# Nanobody variants against a cyanobacterial antibiotic biosynthesis monooxygenase

Target, antibiotic biosynthesis monooxygenase from Cyanophyceae: MSDSLLTIIARIKAQPGLEARMRQDLLSLLAPTRAESGCITFDLLQDTNDPTVFVLYENWKDQVTLDAHFQQPYVKQVLQAYEETLAEPIAILSLRKIESSRRSQTRE

Starting nanobody, numbered sequentially along the chain: QLQLVESGGGLVQAGGSMRLSCAASGKIRNQPMGWHRQAPGKQRELVAAIFRDNTDYDDSVKGRFTISRDNTKNTVYLQMNSLKVEDTAVYYCARSYSSSDRLRYWGQGTQVTVSS

This is the structural model for those sequences.
Amino acid sequence: MSDSLLTIIARIKAQPGLEARMRQDLLSLLAPTRAESGCITFDLLQDTNDPTVFVLYENWKDQVTLDAHFQQPYVKQVLQAYEETLAEPIAILSLRKIESSRRSQTRE
Amino acid sequence: QLQLVESGGGLVQAGGSMRLSCAASGKIRNQPMGWHRQAPGKQRELVAAIFRDNTDYDDSVKGRFTISRDNTKNTVYLQMNSLKVEDTAVYYCARSYSSSDRLRYWGQGTQVTVSS
Repeated sequence: MSDSLLTIIARIKAQPGLEARMRQDLLSLLAPTRAESGCITFDLLQDTNDPTVFVLYENWKDQVTLDAHFQQPYVKQVLQAYEETLAEPIAILSLRKIESSRRSQTRE
Repeated sequence: QLQLVESGGGLVQAGGSMRLSCAASGKIRNQPMGWHRQAPGKQRELVAAIFRDNTDYDDSVKGRFTISRDNTKNTVYLQMNSLKVEDTAVYYCARSYSSSDRLRYWGQGTQVTVSS
């Protein structure tokens, strides 16, 4: 109940014409990332109006487990591929879920 | 290919100049690059950043330091003029895959020591 997952939304834009290569690179992350003990959610999405735009929706146990993820060799290989495929720097939101109060108390 | 190697540091007298270089193992054209520094007992702080044709500087170094890059050599430079003792620090090259301070990768650092 007091679990405060770290939520990541990463927007990744491919250069025009490199969408299929970007998709393959990002797909290669799914299985090994989901196998990491700190990974709760790791979903790859594509914008329905702009095929160059991909989104990774992620939930992690904490910052430490996310930091360990970025040290993985398979992640570093995809980061290197971005040097050829990215149109612009990745936009990352690091978020905490805002919960409605479930306590039966009003504090006024 | 995430390697960054800094060079050009050393000892210099106050008022002097020094040029740092940062060789990247991969392409830097579409990546934010920068120089940070860390003095003993202090937090690492941004000195200068470059992305495409845009540069940014910490106020303490404006007019004295110039960041530049050579995309064909995948190298970033920091020209430091009018050096002060307070510029003494380990200088780190950084590359980023994001527009924020996430996904930032560092070189080993090069010591700059400014003597009075």

All structures and binding effects described here were computed, and none was measured.

## 1. K27R + Y97M + S98V

Predicted affinity fell when K27R + Y97M + S98V was made in the starting nanobody, the initial template. In CDR1, K27 had formed a salt bridge with target E84. In CDR3, Y97 had rested against target L79 and Y82, and S98 against target I90 and I92. The design could not be placed reliably, and no single replacement could be blamed.

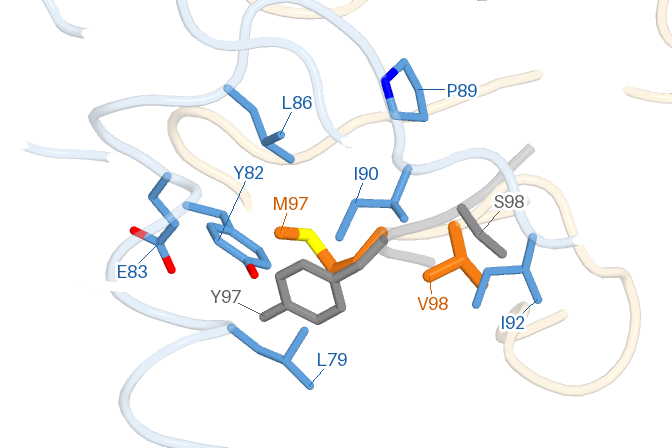
Y97M and S98V near target L79, Y82, I90 and I92, with old side chains in gray, new ones in orange and target residues in blue. Throughout, dashed lines are the polar contacts of just the one model drawn; the discussion ignores those that don't recur across predictions.

## 2. F51S + R52K + Y97F

F51S + R52K + Y97F left predicted affinity about level, and the template was kept. CDR2 lost the contact of F51 with target P89 and the hydrogen bond from R52 to the target A87 backbone. Binder F97 could not hydrogen-bond to target E83, but lay against it and target L79, Y82 and L86. The tyrosine hydroxyl seemed dispensable here, although a new bond from binder S25 to target E83 may have compensated.

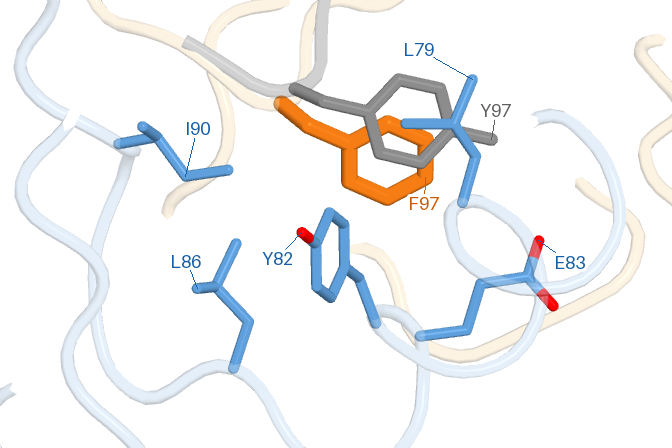
Y97F among target L79, Y82, E83, L86 and I90.

## 3. Y97A

With Y97A, predicted affinity decreased sharply. Binder Y97 had covered L79 and Y82 on a target helix, hydrogen-bonded to target E83 and paired its backbone with that of target I90. No dependable binding mode emerged for the design, probably because a methyl group left this hydrophobic patch unfilled.

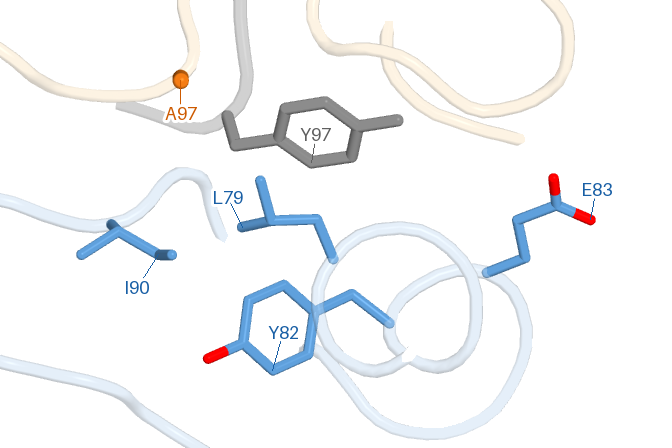
Y97A beside target L79, Y82, E83 and I90.

## 4. L103D

The CDR3 replacement L103D had a strongly negative predicted effect. The leucine had sat against target F70 and I92, whereas the aspartate design had no well-defined position on the target. Burying a carboxylate against these nonpolar residues would probably strip it of water without supplying a polar partner.

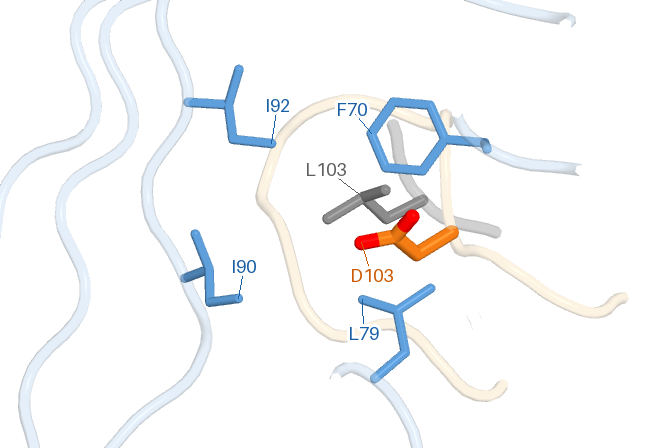
L103D near target F70, L79, I90 and I92.

## 5. K27M + R95K + S98M

K27M + R95K + S98M decreased predicted affinity. The replacements removed the charge paired with target E84, shortened the side chain paired with target E83 and added bulk beside target I90 and I92, respectively. Any of these could have contributed, and the modelled complex was too uncertain to separate them.

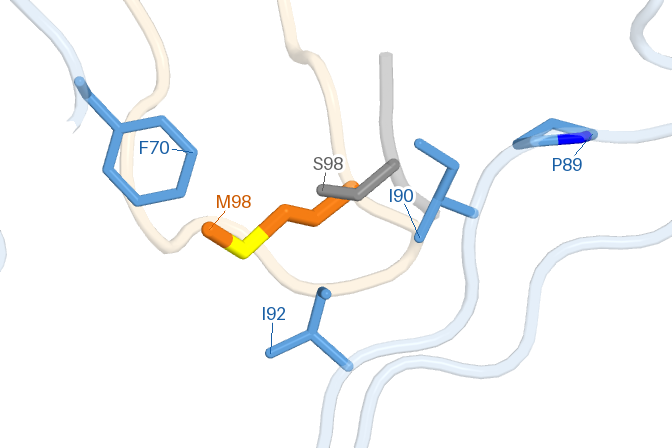
S98M near target F70, P89, I90 and I92.

## 6. G26K

After G26K in CDR1, predicted affinity fell. The glycine had only grazed target E83, and although a lysine might have paired with that acid, no reliable complex resulted. The contacts did not explain the loss; the loop may have needed the backbone freedom of glycine.

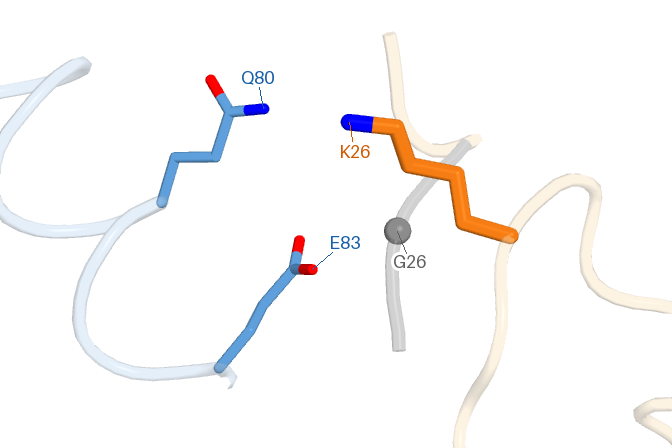
G26K beside target Q80 and E83.

## 7. S98P

S98P produced a large fall in predicted affinity. Binder S98 had touched target I90 and I92, while its neighbours on either side made backbone hydrogen bonds with I90. Proline restricts the backbone and lacks an amide hydrogen, so it may have disrupted this pairing, though the design's placement was too uncertain to tell.

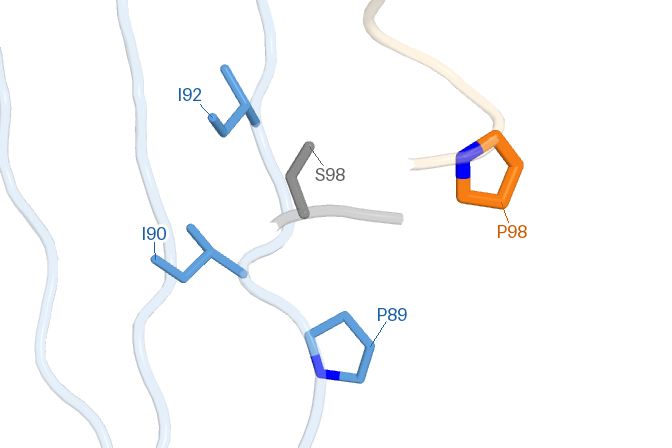
S98P near target P89, I90 and I92, with the variant laid onto the template's pose.

## 8. F51W + S99Y + R102Y

Predicted affinity rose with F51W + S99Y + R102Y, and this design became the template. Binder W51 reached target E88 as well as P89, and binder Y99 added contact with P89 while keeping its backbone bond to target I90. In CDR3, Y102 retained the arginine's hydrogen bonds to target Q63 and S94 and extended its packing to target L66 and F70. Broader aromatic coverage plausibly explained the gain, but the share of each replacement was unknown.

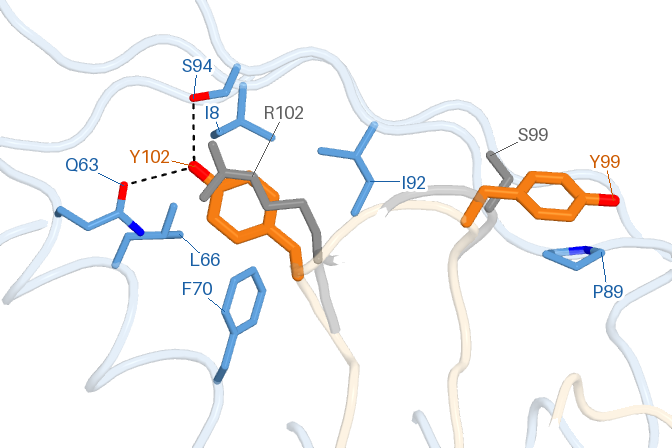
R102Y and S99Y with target Q63, L66, F70, P89, I92 and S94.

## 9. S100F

The predicted effect of S100F in CDR3 was strongly negative. The serine had made only glancing contact with target I92, and the phenylalanine design found no convincing arrangement on the target. The ring may have crowded the interface or bent the loop.

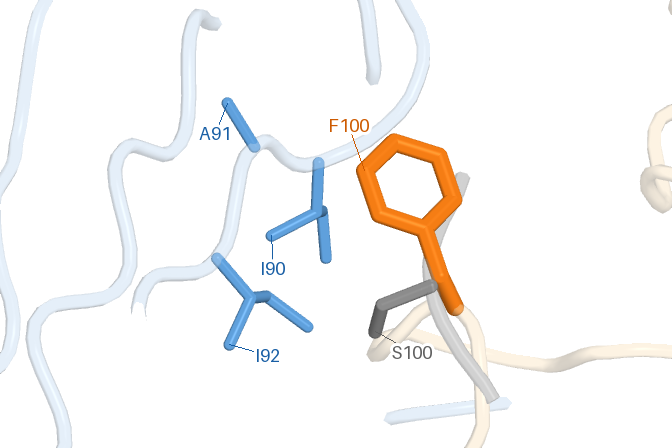
S100F near target I90, A91 and I92.

## 10. P32I

P32I in CDR1 increased predicted affinity and was carried forward. Both side chains rested on target P89, so the contact changes lay elsewhere. Binder Q1 gained contact with target K76, and binder K27 and R29 gained packing and a backbone hydrogen bond, respectively, with target E83. Binder R95 lost its salt bridge to E83, and binder Y99 its backbone bond to target I90. Removing the proline may have let CDR1 settle more favorably.

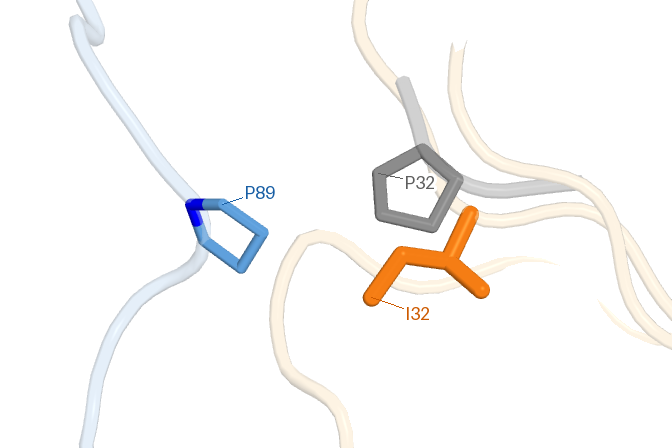
P32I beside target P89.

## 11. Y97L

Predicted affinity fell steeply with Y97L. The leucine kept contact with target L79 and Y82 and the backbone bond to target I90, but no longer reached target E83 or L86. Binder L2 also separated from target K76 and L79, and binder N30 lost its bond to the target Y82 backbone. Hydrophobicity alone appeared insufficient at this position.

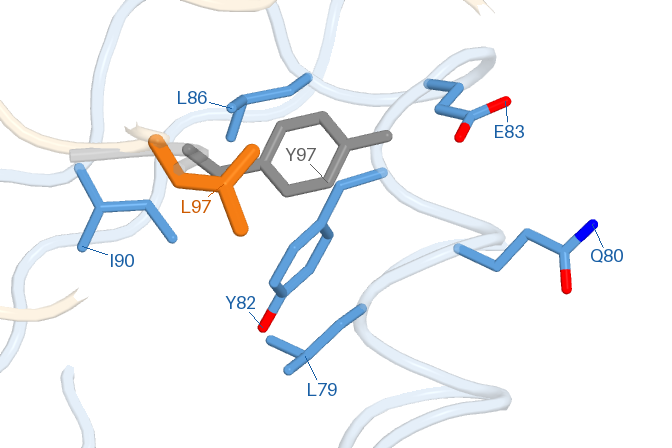
Y97L among target L79, Y82, E83, L86 and I90.

## 12. Y97A + S98A + Y102R

Y97A + S98A + Y102R caused a large decrease in predicted affinity. The nanobody adopted a different orientation, in which neither alanine touched the target consistently. Binder R102 hydrogen-bonded to the target I92 backbone in place of the tyrosine's broad packing. The result agreed with the damage from Y97A alone, though the other replacements may have added to it.

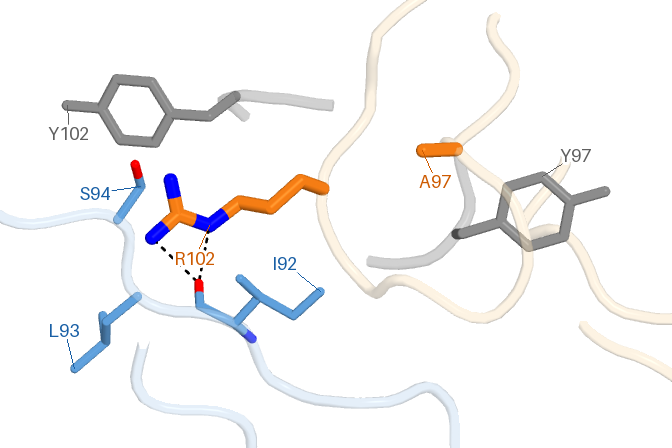
Y102R and Y97A with target I92, L93 and S94, the old binder laid onto the new pose.

## 13. K27S

Predicted affinity was essentially unchanged by K27S, which was not retained. The serine stayed against target E83 and added a hydrogen bond to it, as did binder Q31, while binder L2 lost contact with target L79. The extra polar bonds may simply have replaced comparable bonds to water.

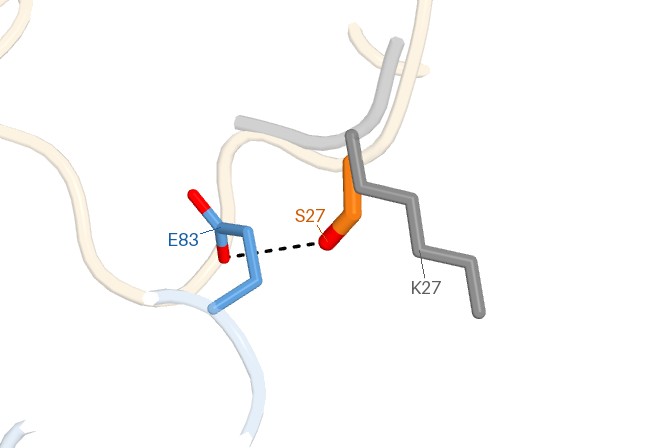
K27S beside target E83.

## 14. R29F + Y97V + Y102L

R29F + Y97V + Y102L had a positive predicted effect and gave the new template. In CDR1, F29 preserved the backbone hydrogen bond to target E83. Binder V97 gave up target L79, E83 and L86 but fitted against target Y82 and I90, keeping the backbone pairing. Binder L102 only skimmed the surface that the tyrosine had covered. These sparser contacts did not explain the gain. The β-branched valine may have favored an extended backbone, but it was not tested alone.

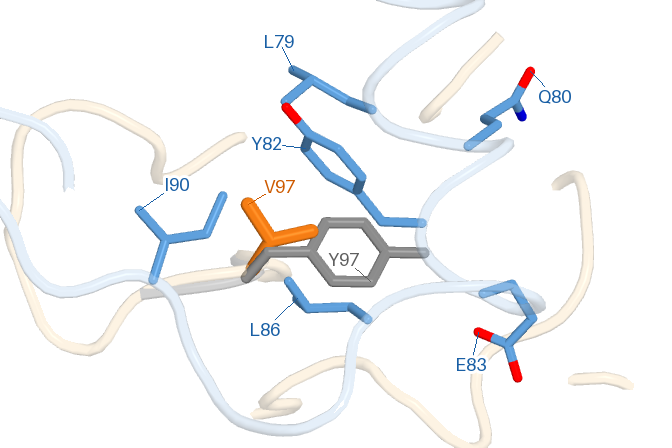
Y97V among target L79, Y82, E83, L86 and I90.

## 15. V97L

With V97L, predicted affinity fell markedly. The leucine kept the backbone bond to target I90, but its side chain contacted target L79 instead of I90. Binder Q1 and L2 lost target K76, and L2 also lost target L79. As in design 11, leucine here came with a loosened nanobody N-terminus, suggesting a mismatch of shape.

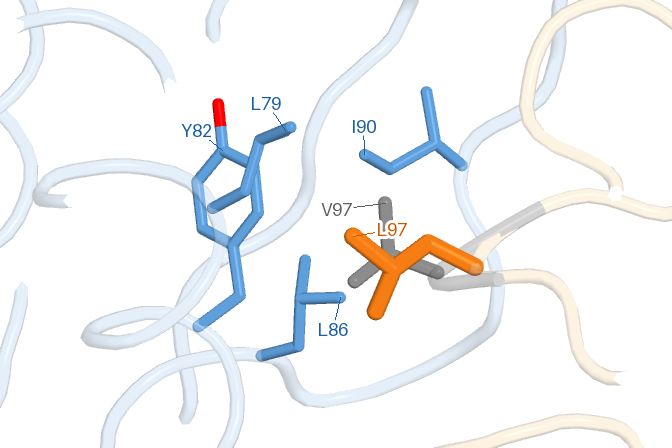
V97L near target L79, Y82, L86 and I90.

## 16. L103R

The predicted effect of L103R was negative. Binder L103 had spanned target F70, L79 and I92, whereas arginine retained only F70. Its aliphatic stem may have partly substituted for leucine, but its charged tip was probably ill suited to this nonpolar site.

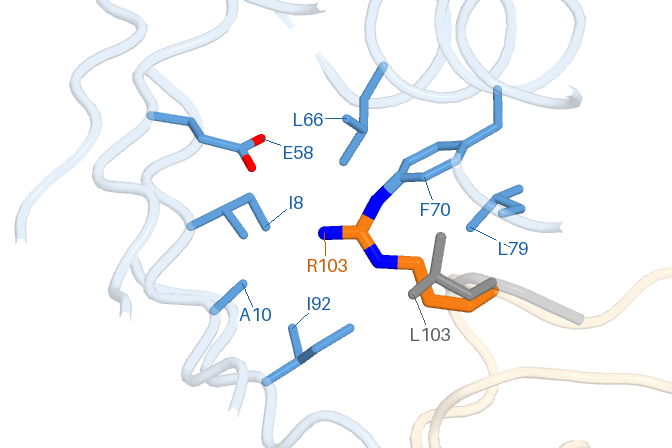
L103R with target E58, L66, F70, L79 and I92.

## 17. L103W

L103W decreased predicted affinity substantially. The tryptophan made no lasting contact with the leucine's partners, target F70, L79 and I92. Binder V97 shifted from target Y82 to L79, and binder S100 and D101 formed new contacts with target I92. The indole was probably too large for the site, forcing CDR3 to rearrange.

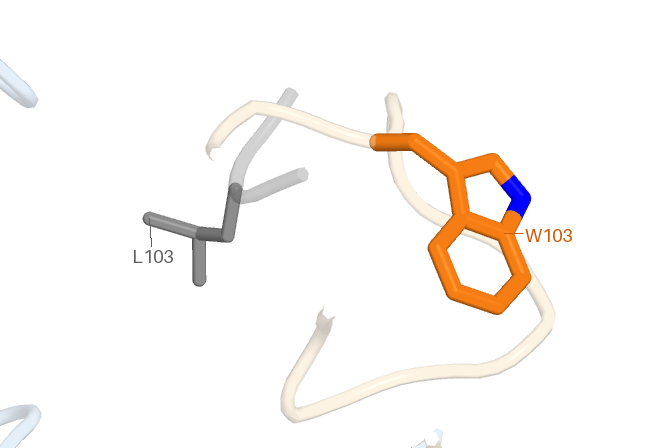
L103W with the old binder laid onto the new pose and no target residue close enough to be drawn.

## Final design and interface preferences

Design 14 ranked best, with predicted affinity far above that of the start and a confidently modelled interface. It combined the changes from designs 8, 10 and 14, for a net R29F + P32I + F51W + Y97V + S99Y + R102L.

Final sequence: QLQLVESGGGLVQAGGSMRLSCAASGKIFNQIMGWHRQAPGKQRELVAAIWRDNTDYDDSVKGRFTISRDNTKNTVYLQMNSLKVEDTAVYYCARSVSYSDLLRYWGQGTQVTVSS

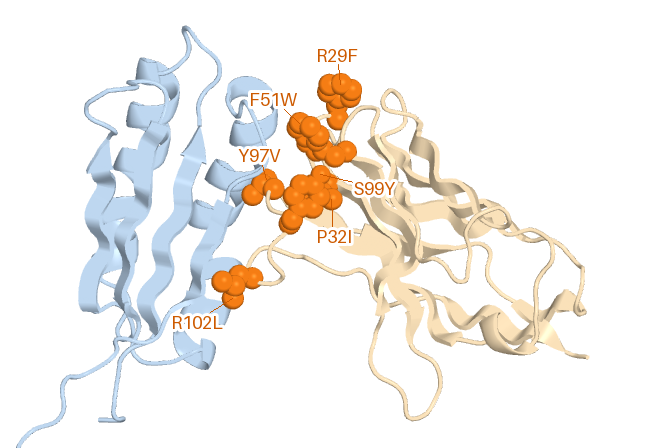
The whole final complex, with the target pale blue, the binder pale orange and side chains that differ from the start as orange spheres.

The predictions favored a CDR3 that paired its backbone with target I90 and covered the hydrophobic surface of target F70, L79, Y82, I90 and I92. Binder positions 97 and 103 appeared to carry this core. Position 97 accepted tyrosine and, within combined replacements, phenylalanine or valine, while alanine and leucine were strongly disfavored. At position 103, the medium-sized, nonpolar leucine outperformed aspartate, arginine and tryptophan.

Around the core, the predictions favored isoleucine at binder position 32 against target P89. Aromatic residues at binder positions 29, 51 and 99, and tyrosine or leucine at 102, were supported only in combinations. The best design also held CDR1 against target E83 and its N-terminus against target K76, L79 and Q80, although additional hydrogen bonds to E83 brought no predicted benefit. Small residues were preferred at binder G26, S98 and S100, where lysine, proline and phenylalanine, respectively, were the replacements to avoid.